The target was Protein RADIALIS-like, from rosids.

Target sequence: MASSSWTDEENKAFERALAVYDKDTPDRWHNVARATGGAKTPEEVKIQYELLVKDVKNIESGQVPFPNYTTIDND

Starting nanobody, numbered sequentially along the chain: QVQLQESGGGLVQAGGSLRLSCAKSGRFFNLIYMGWFRQAPGKEREFVAAITSIRGTTNYADSVKGRFTILRDKGMNTAYLQMNSLEPEDTAVYYCAAVYRSPSTRRLENFWGQGTQVTVSS

Predicted complex (target, then binder):
């Protein structure tokens, strides 16, 4: 299967959709997929959400370090 | 690349309040969290506060608990730092930071803003 990359436009739409469809209704992921632009299936948007939630939970538990040092600061 | 732009810094008397804002722009990745760090002259950059996406969990450095509040919009496009009961030792450059998972490296990466000066006079 080819990689399922996400464009900036898709990421923006996905975040807006999550804010609008924020309840765990039976059609939540169909609505999120449609609002994301239609190129992602309900299954794909649900997987993306679950990956994001996993990362959030990991950082909350202290499994992911906060930024607390500077490498080289360059522009 | 994600770009972060801080605003709201300035000069304030001790006991006063300021509200910092950090706006995300440029490339659009879904963020894991946004937060604030600060650096006083001659010191290392230190953590101030962070808020996570989705769940909105907050964390604070001990030195600011009860005085500072971190907030965000629902889309993690803007984070805010409400700073109350400011003290001269809060004087620093305040940097916004954001963390995301890079689709290319598959690792957690972070971005820094350019910083905004907060000066608290006695």
């Amino acid at each position: 299967m080819a990689s399922s990359s996400w464009t900036d436009e898709e990421n923006k739409a996905f975040e807006r959709a999550l804010a609008v469809y924020d309840k765990d209704t039976p059609d939540r992921w169909h609505n999120v997929a449609r609002a994301t632009g239609g190129a992602k299936t309900p299954e794909e948007v649900k997987i993306q959400y679950e990956l994001l939630v996993k990362d959030v939970k990991n950082i909350e538990s202290g499994q992911v370090p906060f930024p607390n040092y500077t490498t080289i600061d360059n522009d | 690349q994600v770009q972060l732009q801080e605003s709201g810094g300035g000069l304030v008397q001790a006991g006063g309040s300021l509200r910092l804002s950090c706006a995300k722009s440029g490339r659009f990745f879904n963020l894991i969290y946004m937060g604030w760090f600060r650096q006083a002259p001659g010191k290392e950059r230190e953590f101030v506060a962070a808020i996570t996406s989705i769940r909105g969990t907050t964390n604070y450095a001990d030195s600011v608990k009860g005085r500072f509040t971190i907030l965000r919009d629902k889309g993690m496009n803007t984070a805010y730092l409400q700073m109350n009961s400011l003290e001269p030792e809060d004087t620093a450059v305040y940097y916004c930071a954001a963390v995301y998972r890079s689709p290319s490296t598959r690792r957690l990466e972070n971005f820094w803003g350019q910083g905004t000066q907060v000066t608290v006079s006695s």

None of these binders was made or assayed, so all structures and binding effects are predictions.

Round 1 changed the binder's N to H at position 30, Y to F at 33, S to P at 53 and R to Y at 101. Bearing these substitutions, the binder was predicted to bind far less strongly than its parent, the starting design, which was kept. No reliable complex emerged. In the parent, N30 in CDR1 hydrogen-bonded to the target's E15, and R101 in CDR3 formed a salt bridge with the target's D55. Tyrosine could not supply that charge, though any of the substitutions may have contributed.

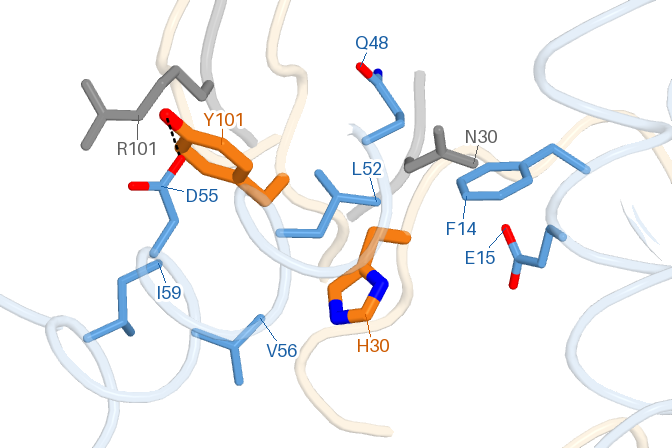
N to H at position 30 and R to Y at 101 near the target's E15, L52 and D55, with old side chains in gray, new ones in orange and target residues in blue. In every panel, a dashed line is a polar contact in that particular model; a bond that most other predictions lack is treated as absent in the text.

Round 2 introduced F to N at position 28, N to L at 30, S to R at 102 and S to N at 104. The variant was predicted to bind more strongly, and it became the parent. In CDR1, N28 kept the backbone hydrogen bonds to the target's D8 and N11 and added a side-chain bond to the backbone of D8. L30 gave up the bond to the target's E15 but offered a nonpolar surface to F14, while the binder's framework N77 now bonded to E15. In CDR3, N104 reached the target's S5 and the backbone of W6, which serine had not, and R102 made no lasting contact. The gain could not be assigned to one substitution.

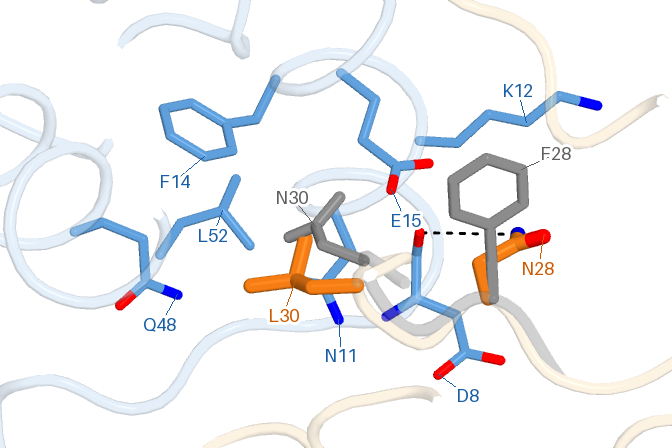
N to L at position 30 and F to N at 28, with the target's D8, N11, F14 and E15.

Round 3 made Y to G at position 33 and L to I at 108. Once these were introduced, the modelled interaction strengthened, and both were carried forward. Y33 in CDR1 had lain against the target's I59 and F66 and bonded to the backbone of P65, whereas glycine only grazed F66. In CDR3, residue 108 moved from the target's D55 to Y69, and N110 gained a hydrogen bond to the backbone of the target's P67. Removing the ring may have let this target loop settle differently, but neither substitution was tried alone.

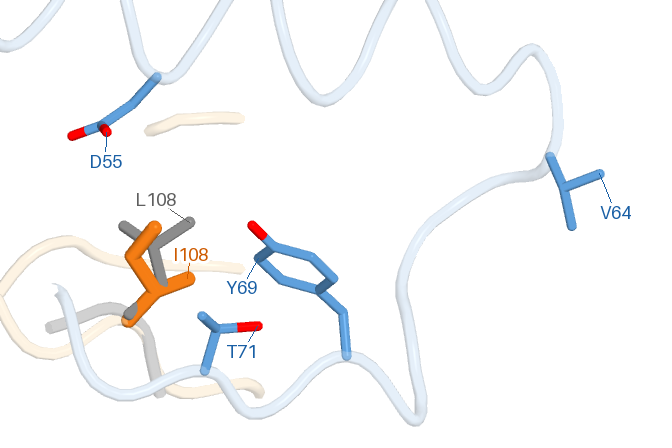
L to I at position 108, with the target's D55, V64 and Y69.

Round 4 combined R to Y at position 27, N to K at 28, S to D at 53 and P to L at 103. With these substitutions, the binder was expected to bind far less strongly, and the parent stayed. The variant could not be placed with confidence. The parent's R27 and N28 had held the target's D8 through a salt bridge and hydrogen bonds, and its P103 had rested on the target's W6. Disturbing both sites may have been too much.

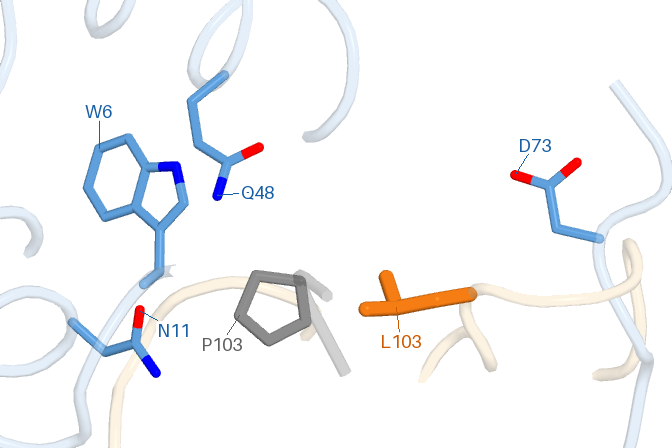
P to L at position 103, laid onto the parent's pose, near the target's W6, N11 and Q48.

Round 5 changed only R to G at position 106, in CDR3. This variant was expected to bind more strongly, and it replaced the parent. Arginine had touched the target's D73, while glycine made no stable contact. The binder's L30 and R101 now both met the target's L52, and its P103 reached N11, although N110 lost its bond to P67. Glycine's flexibility may have let CDR3 sit more closely on the target's helices.

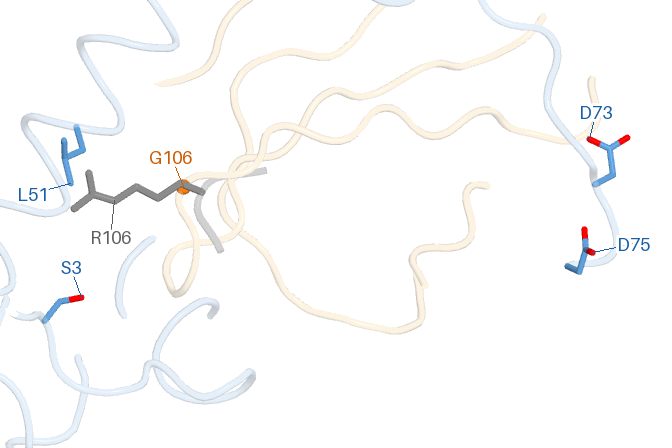
R to G at position 106, with the target's L51, D73 and D75.

Round 6 tried F to Y at position 29, in CDR1. With tyrosine in place, the computed interaction persisted about unaltered, and the parent was retained. Either ring only brushed the target's N11 and E15, so the added hydroxyl apparently found no partner. The binder's F37 lost contact with the target's P67 at no evident cost.

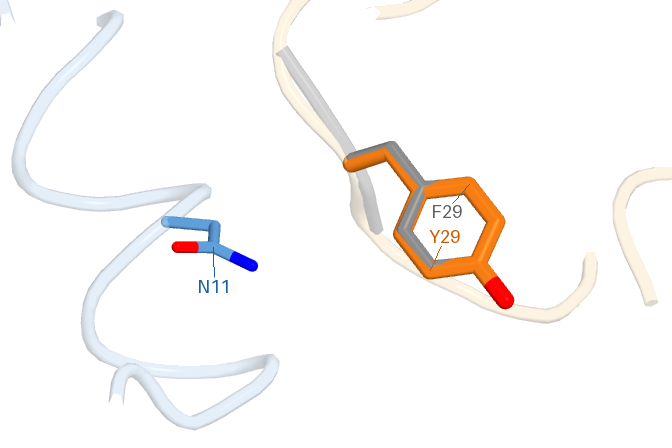
F to Y at position 29, beside the target's N11.

Round 7 made N to L at position 28, A to L at 50, R to M at 55 and N to L at 104. Bearing these, the binder was predicted to bind far less strongly, and they were dropped. The binder shifted on the target. L50 in CDR2 added contact with the target's I59, but L28 lost the side-chain bond to D8, M55 lost the salt bridge with E60, and L104 no longer held S5 or W6. Nonpolar side chains could not replace these polar links, which plausibly explained the decline.

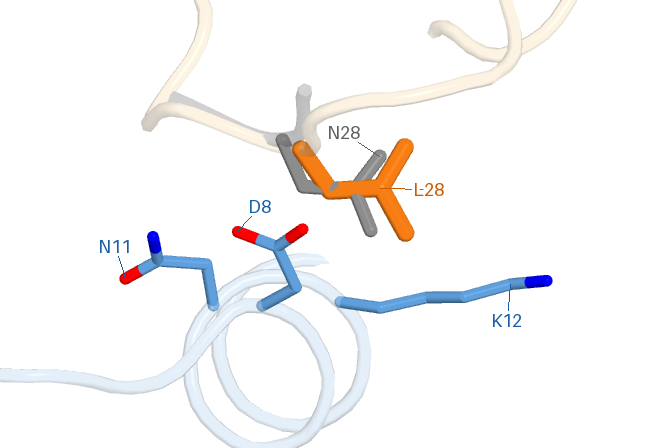
N to L at position 28, with the target's D8, N11 and K12.

Round 8 paired I to Y at position 32 with S to V at 53. The variant was expected to bind far less strongly, so the parent stood. No dependable pose was found. I32 in CDR1 had fitted against the target's D55, V56 and I59, where a tyrosine may have been too bulky. S53 in CDR2 had only skimmed the target's V56, but an effect of valine could not be excluded.

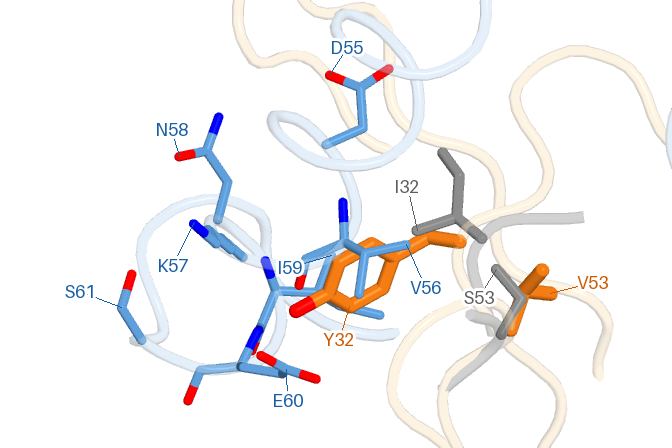
I to Y at position 32 and S to V at 53, laid onto the parent's pose, with the target's D55, V56, I59 and E60.

Round 9 brought L to A at position 31 and I to K at 108. Once they were introduced, the predicted interaction weakened sharply, and neither was kept. The complex could not be modelled reliably. The parent's L31 bonded to the target's E15 through its backbone, which alanine could also do, and its I108 now lay against the target's D55, whose charge might have suited lysine. The contacts therefore did not explain the result.

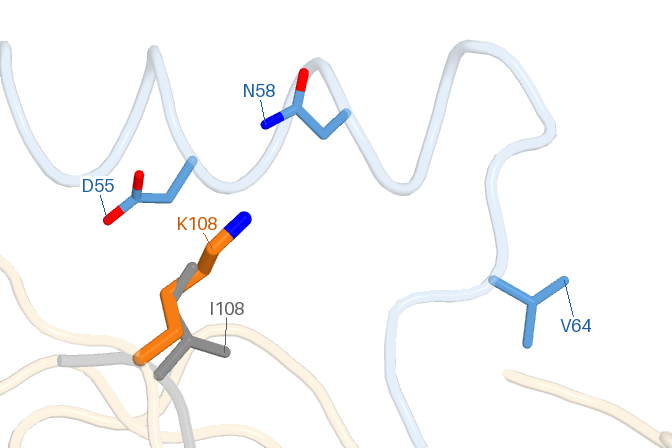
I to K at position 108, near the target's D55, N58 and V64.

Round 10 changed R to N at position 27 and S to D at 53. With this pair, the binder was expected to bind less strongly, and the parent remained. N27 made a hydrogen bond to the target's D8 in place of the salt bridge, and D53 put a negative charge near the target's E15. Both changes seemed electrostatically unfavorable, and a new contact between the binder's I54 and the target's V53 did not compensate.

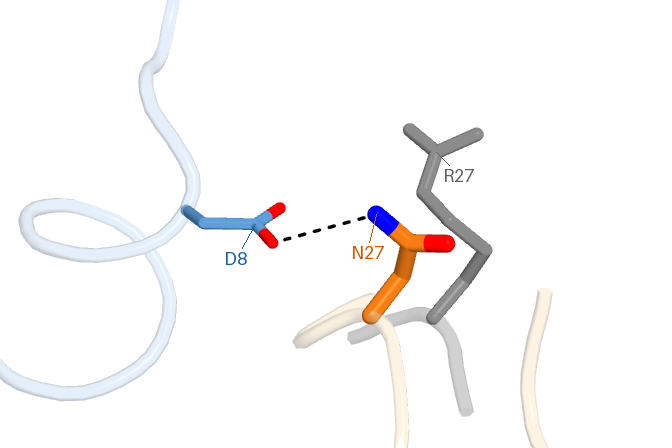
R to N at position 27, beside the target's D8.

Round 11 tried G to S at position 35, at the end of CDR1. The variant was predicted to bind about as strongly as the parent and was not adopted. Serine met the target's F66 more fully than glycine had, while the binder's N28 lost its backbone bond to the target's D8. These small changes may have offset each other.

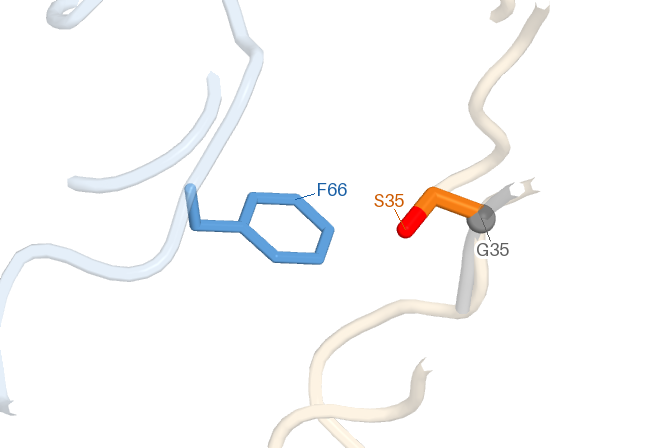
G to S at position 35, beside the target's F66.

Round 12 combined F to L at position 29, L to D at 30, G to N at 33 and F to E at 111. Once these were in place, the modelled interaction weakened greatly, and the parent was kept. No trustworthy pose resulted. The parent's L30 had nestled among the target's N11, F14, E15, Q48 and L52, while the other replaced residues made little or no contact. A carboxylate beside E15 and the nonpolar F14 and L52 was a plausible cause, though not an isolated one.

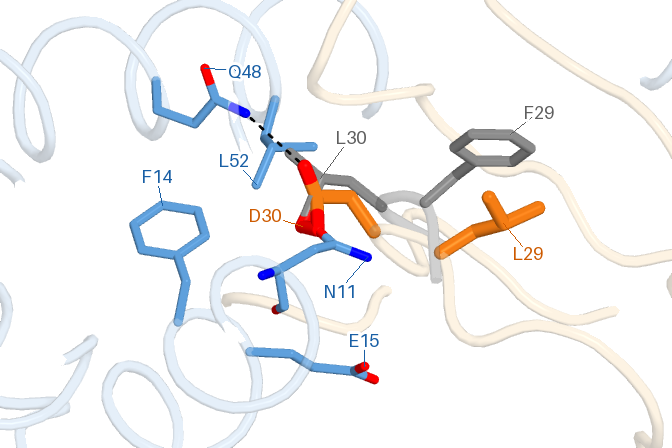
L to D at position 30 and F to L at 29, with the target's F14, E15 and L52.

Round 13 made M to I at position 34, I to S at 54, R to S at 101 and P to H at 103. Bearing these substitutions, the binder was predicted to bind far less strongly, and they were discarded. Its placement was uncertain. In the parent, I54 in CDR2 covered the target's Y49 and L52, and R101 lay along L51 and L52 while pairing with D55. Serines were likely too short and polar to do either job.

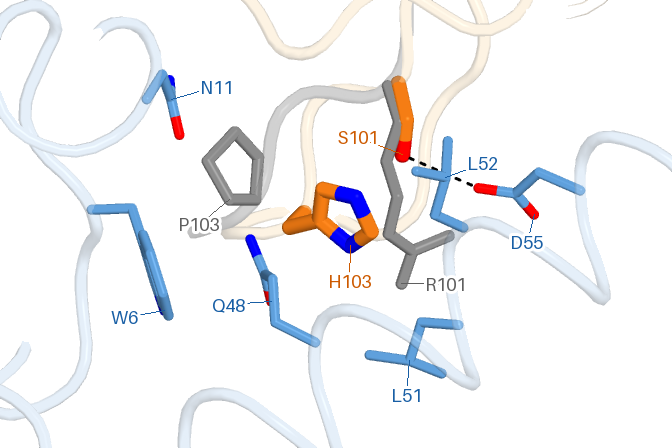
P to H at position 103 and R to S at 101, with the target's W6, N11, L52 and D55.

Round 14 changed P to T at position 103. This variant was expected to bind about as strongly, and proline was retained. Threonine kept the contacts with the target's W6 and N11, reached Q48 and hydrogen-bonded to N11, but the binder's R101 slipped off the target's L52. The site appeared to accept either compact residue.

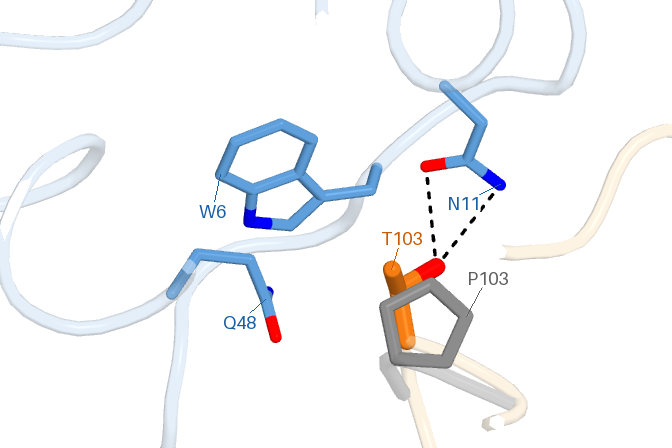
P to T at position 103, with the target's W6, N11 and Q48.

Round 15 introduced L to I at position 30, G to N at 33, I to L at 54 and I to L at 108. With them, the computed interaction weakened, and the parent stayed. N33 regained contacts like those of the original tyrosine, and L54 and L108 added the target's V53 and Y69, respectively. However, I30 no longer reached the target's Q48, the binder's R55 lay less closely on E60, and its R101 left L52. The fit along the helices may have mattered more than the added contacts.

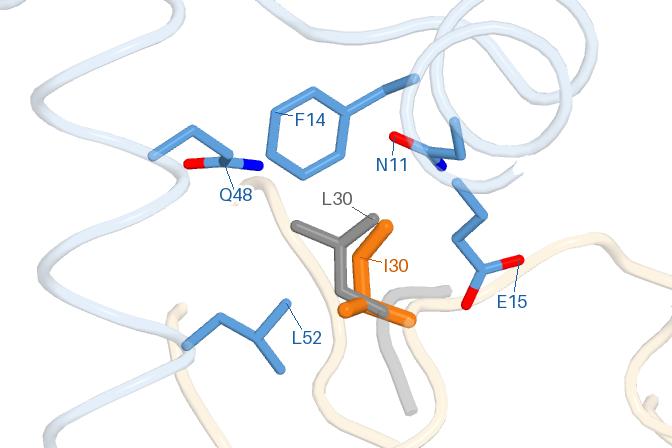
L to I at position 30, with the target's F14, E15, Q48 and L52.

Round 16 altered CDR1 with R to W at position 27, F to S at 29, L to G at 31 and I to D at 32. The variant was expected to bind far less strongly, and the parent was unchanged. No credible complex was obtained. W27 could not form the parent's salt bridge with the target's D8, and D32 would have put an acid beside the target's D55, V56 and I59. Glycine may also have loosened the backbone at position 31, which had bonded to the target's E15.

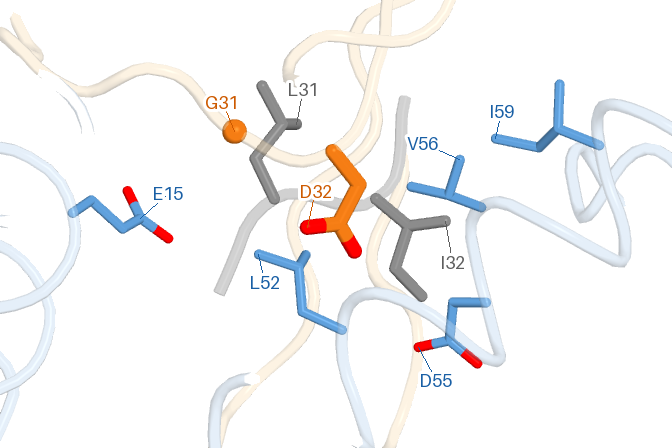
I to D at position 32 and L to G at 31, with the target's E15, D55, V56 and I59.

The best design was the round 5 variant, which carried the substitutions of rounds 2, 3 and 5. Its interface was modelled with confidence, and it was predicted to bind far more strongly than the starting nanobody.

Final sequence: QVQLQESGGGLVQAGGSLRLSCAKSGRNFLLIGMGWFRQAPGKEREFVAAITSIRGTTNYADSVKGRFTILRDKGMNTAYLQMNSLEPEDTAVYYCAAVYRRPNTGRIENFWGQGTQVTVSS

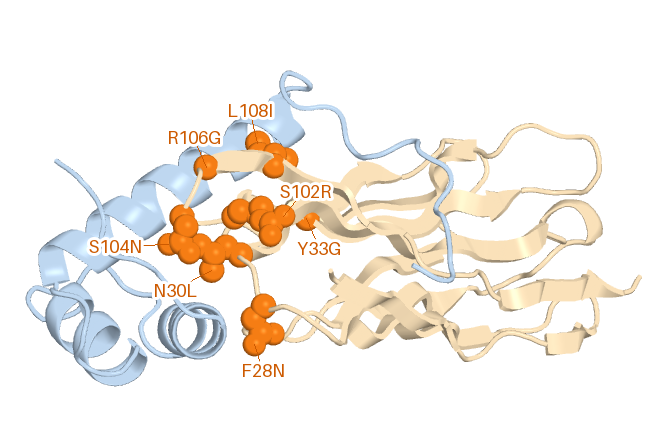
The whole final complex, with the target in pale blue, the binder in pale orange and side chains that differ from the start as orange spheres.

Overall, the predictions favored a binder that covered nonpolar patches on the target's helices and paired with the acids around them. The binder's L30, I32 and I54 supplied aliphatic side chains for the target's F14, Y49, L52, V56 and I59. Its arginines at 27, 55 and 101 met the target's D8, E60 and D55, respectively, with T52 and T57 also bonding to E60. Asparagines at binder positions 28 and 104 bonded to the target's backbone at D8 and W6, while V99 and W112 rested on the target's F66 to Y69 loop. Most of these preferences were inferred from grouped substitutions.

Single substitutions showed that the predictions favored glycine over arginine at binder position 106 and tolerated tyrosine at 29, serine at 35 and threonine at 103. Glycine at 33 and isoleucine at 108 were favored as a pair. The variants predicted to bind less strongly suggested what to avoid: acids at binder positions 30, 32 or 53, a bulky ring at 32, and the loss of the arginines or asparagines that anchored the interface.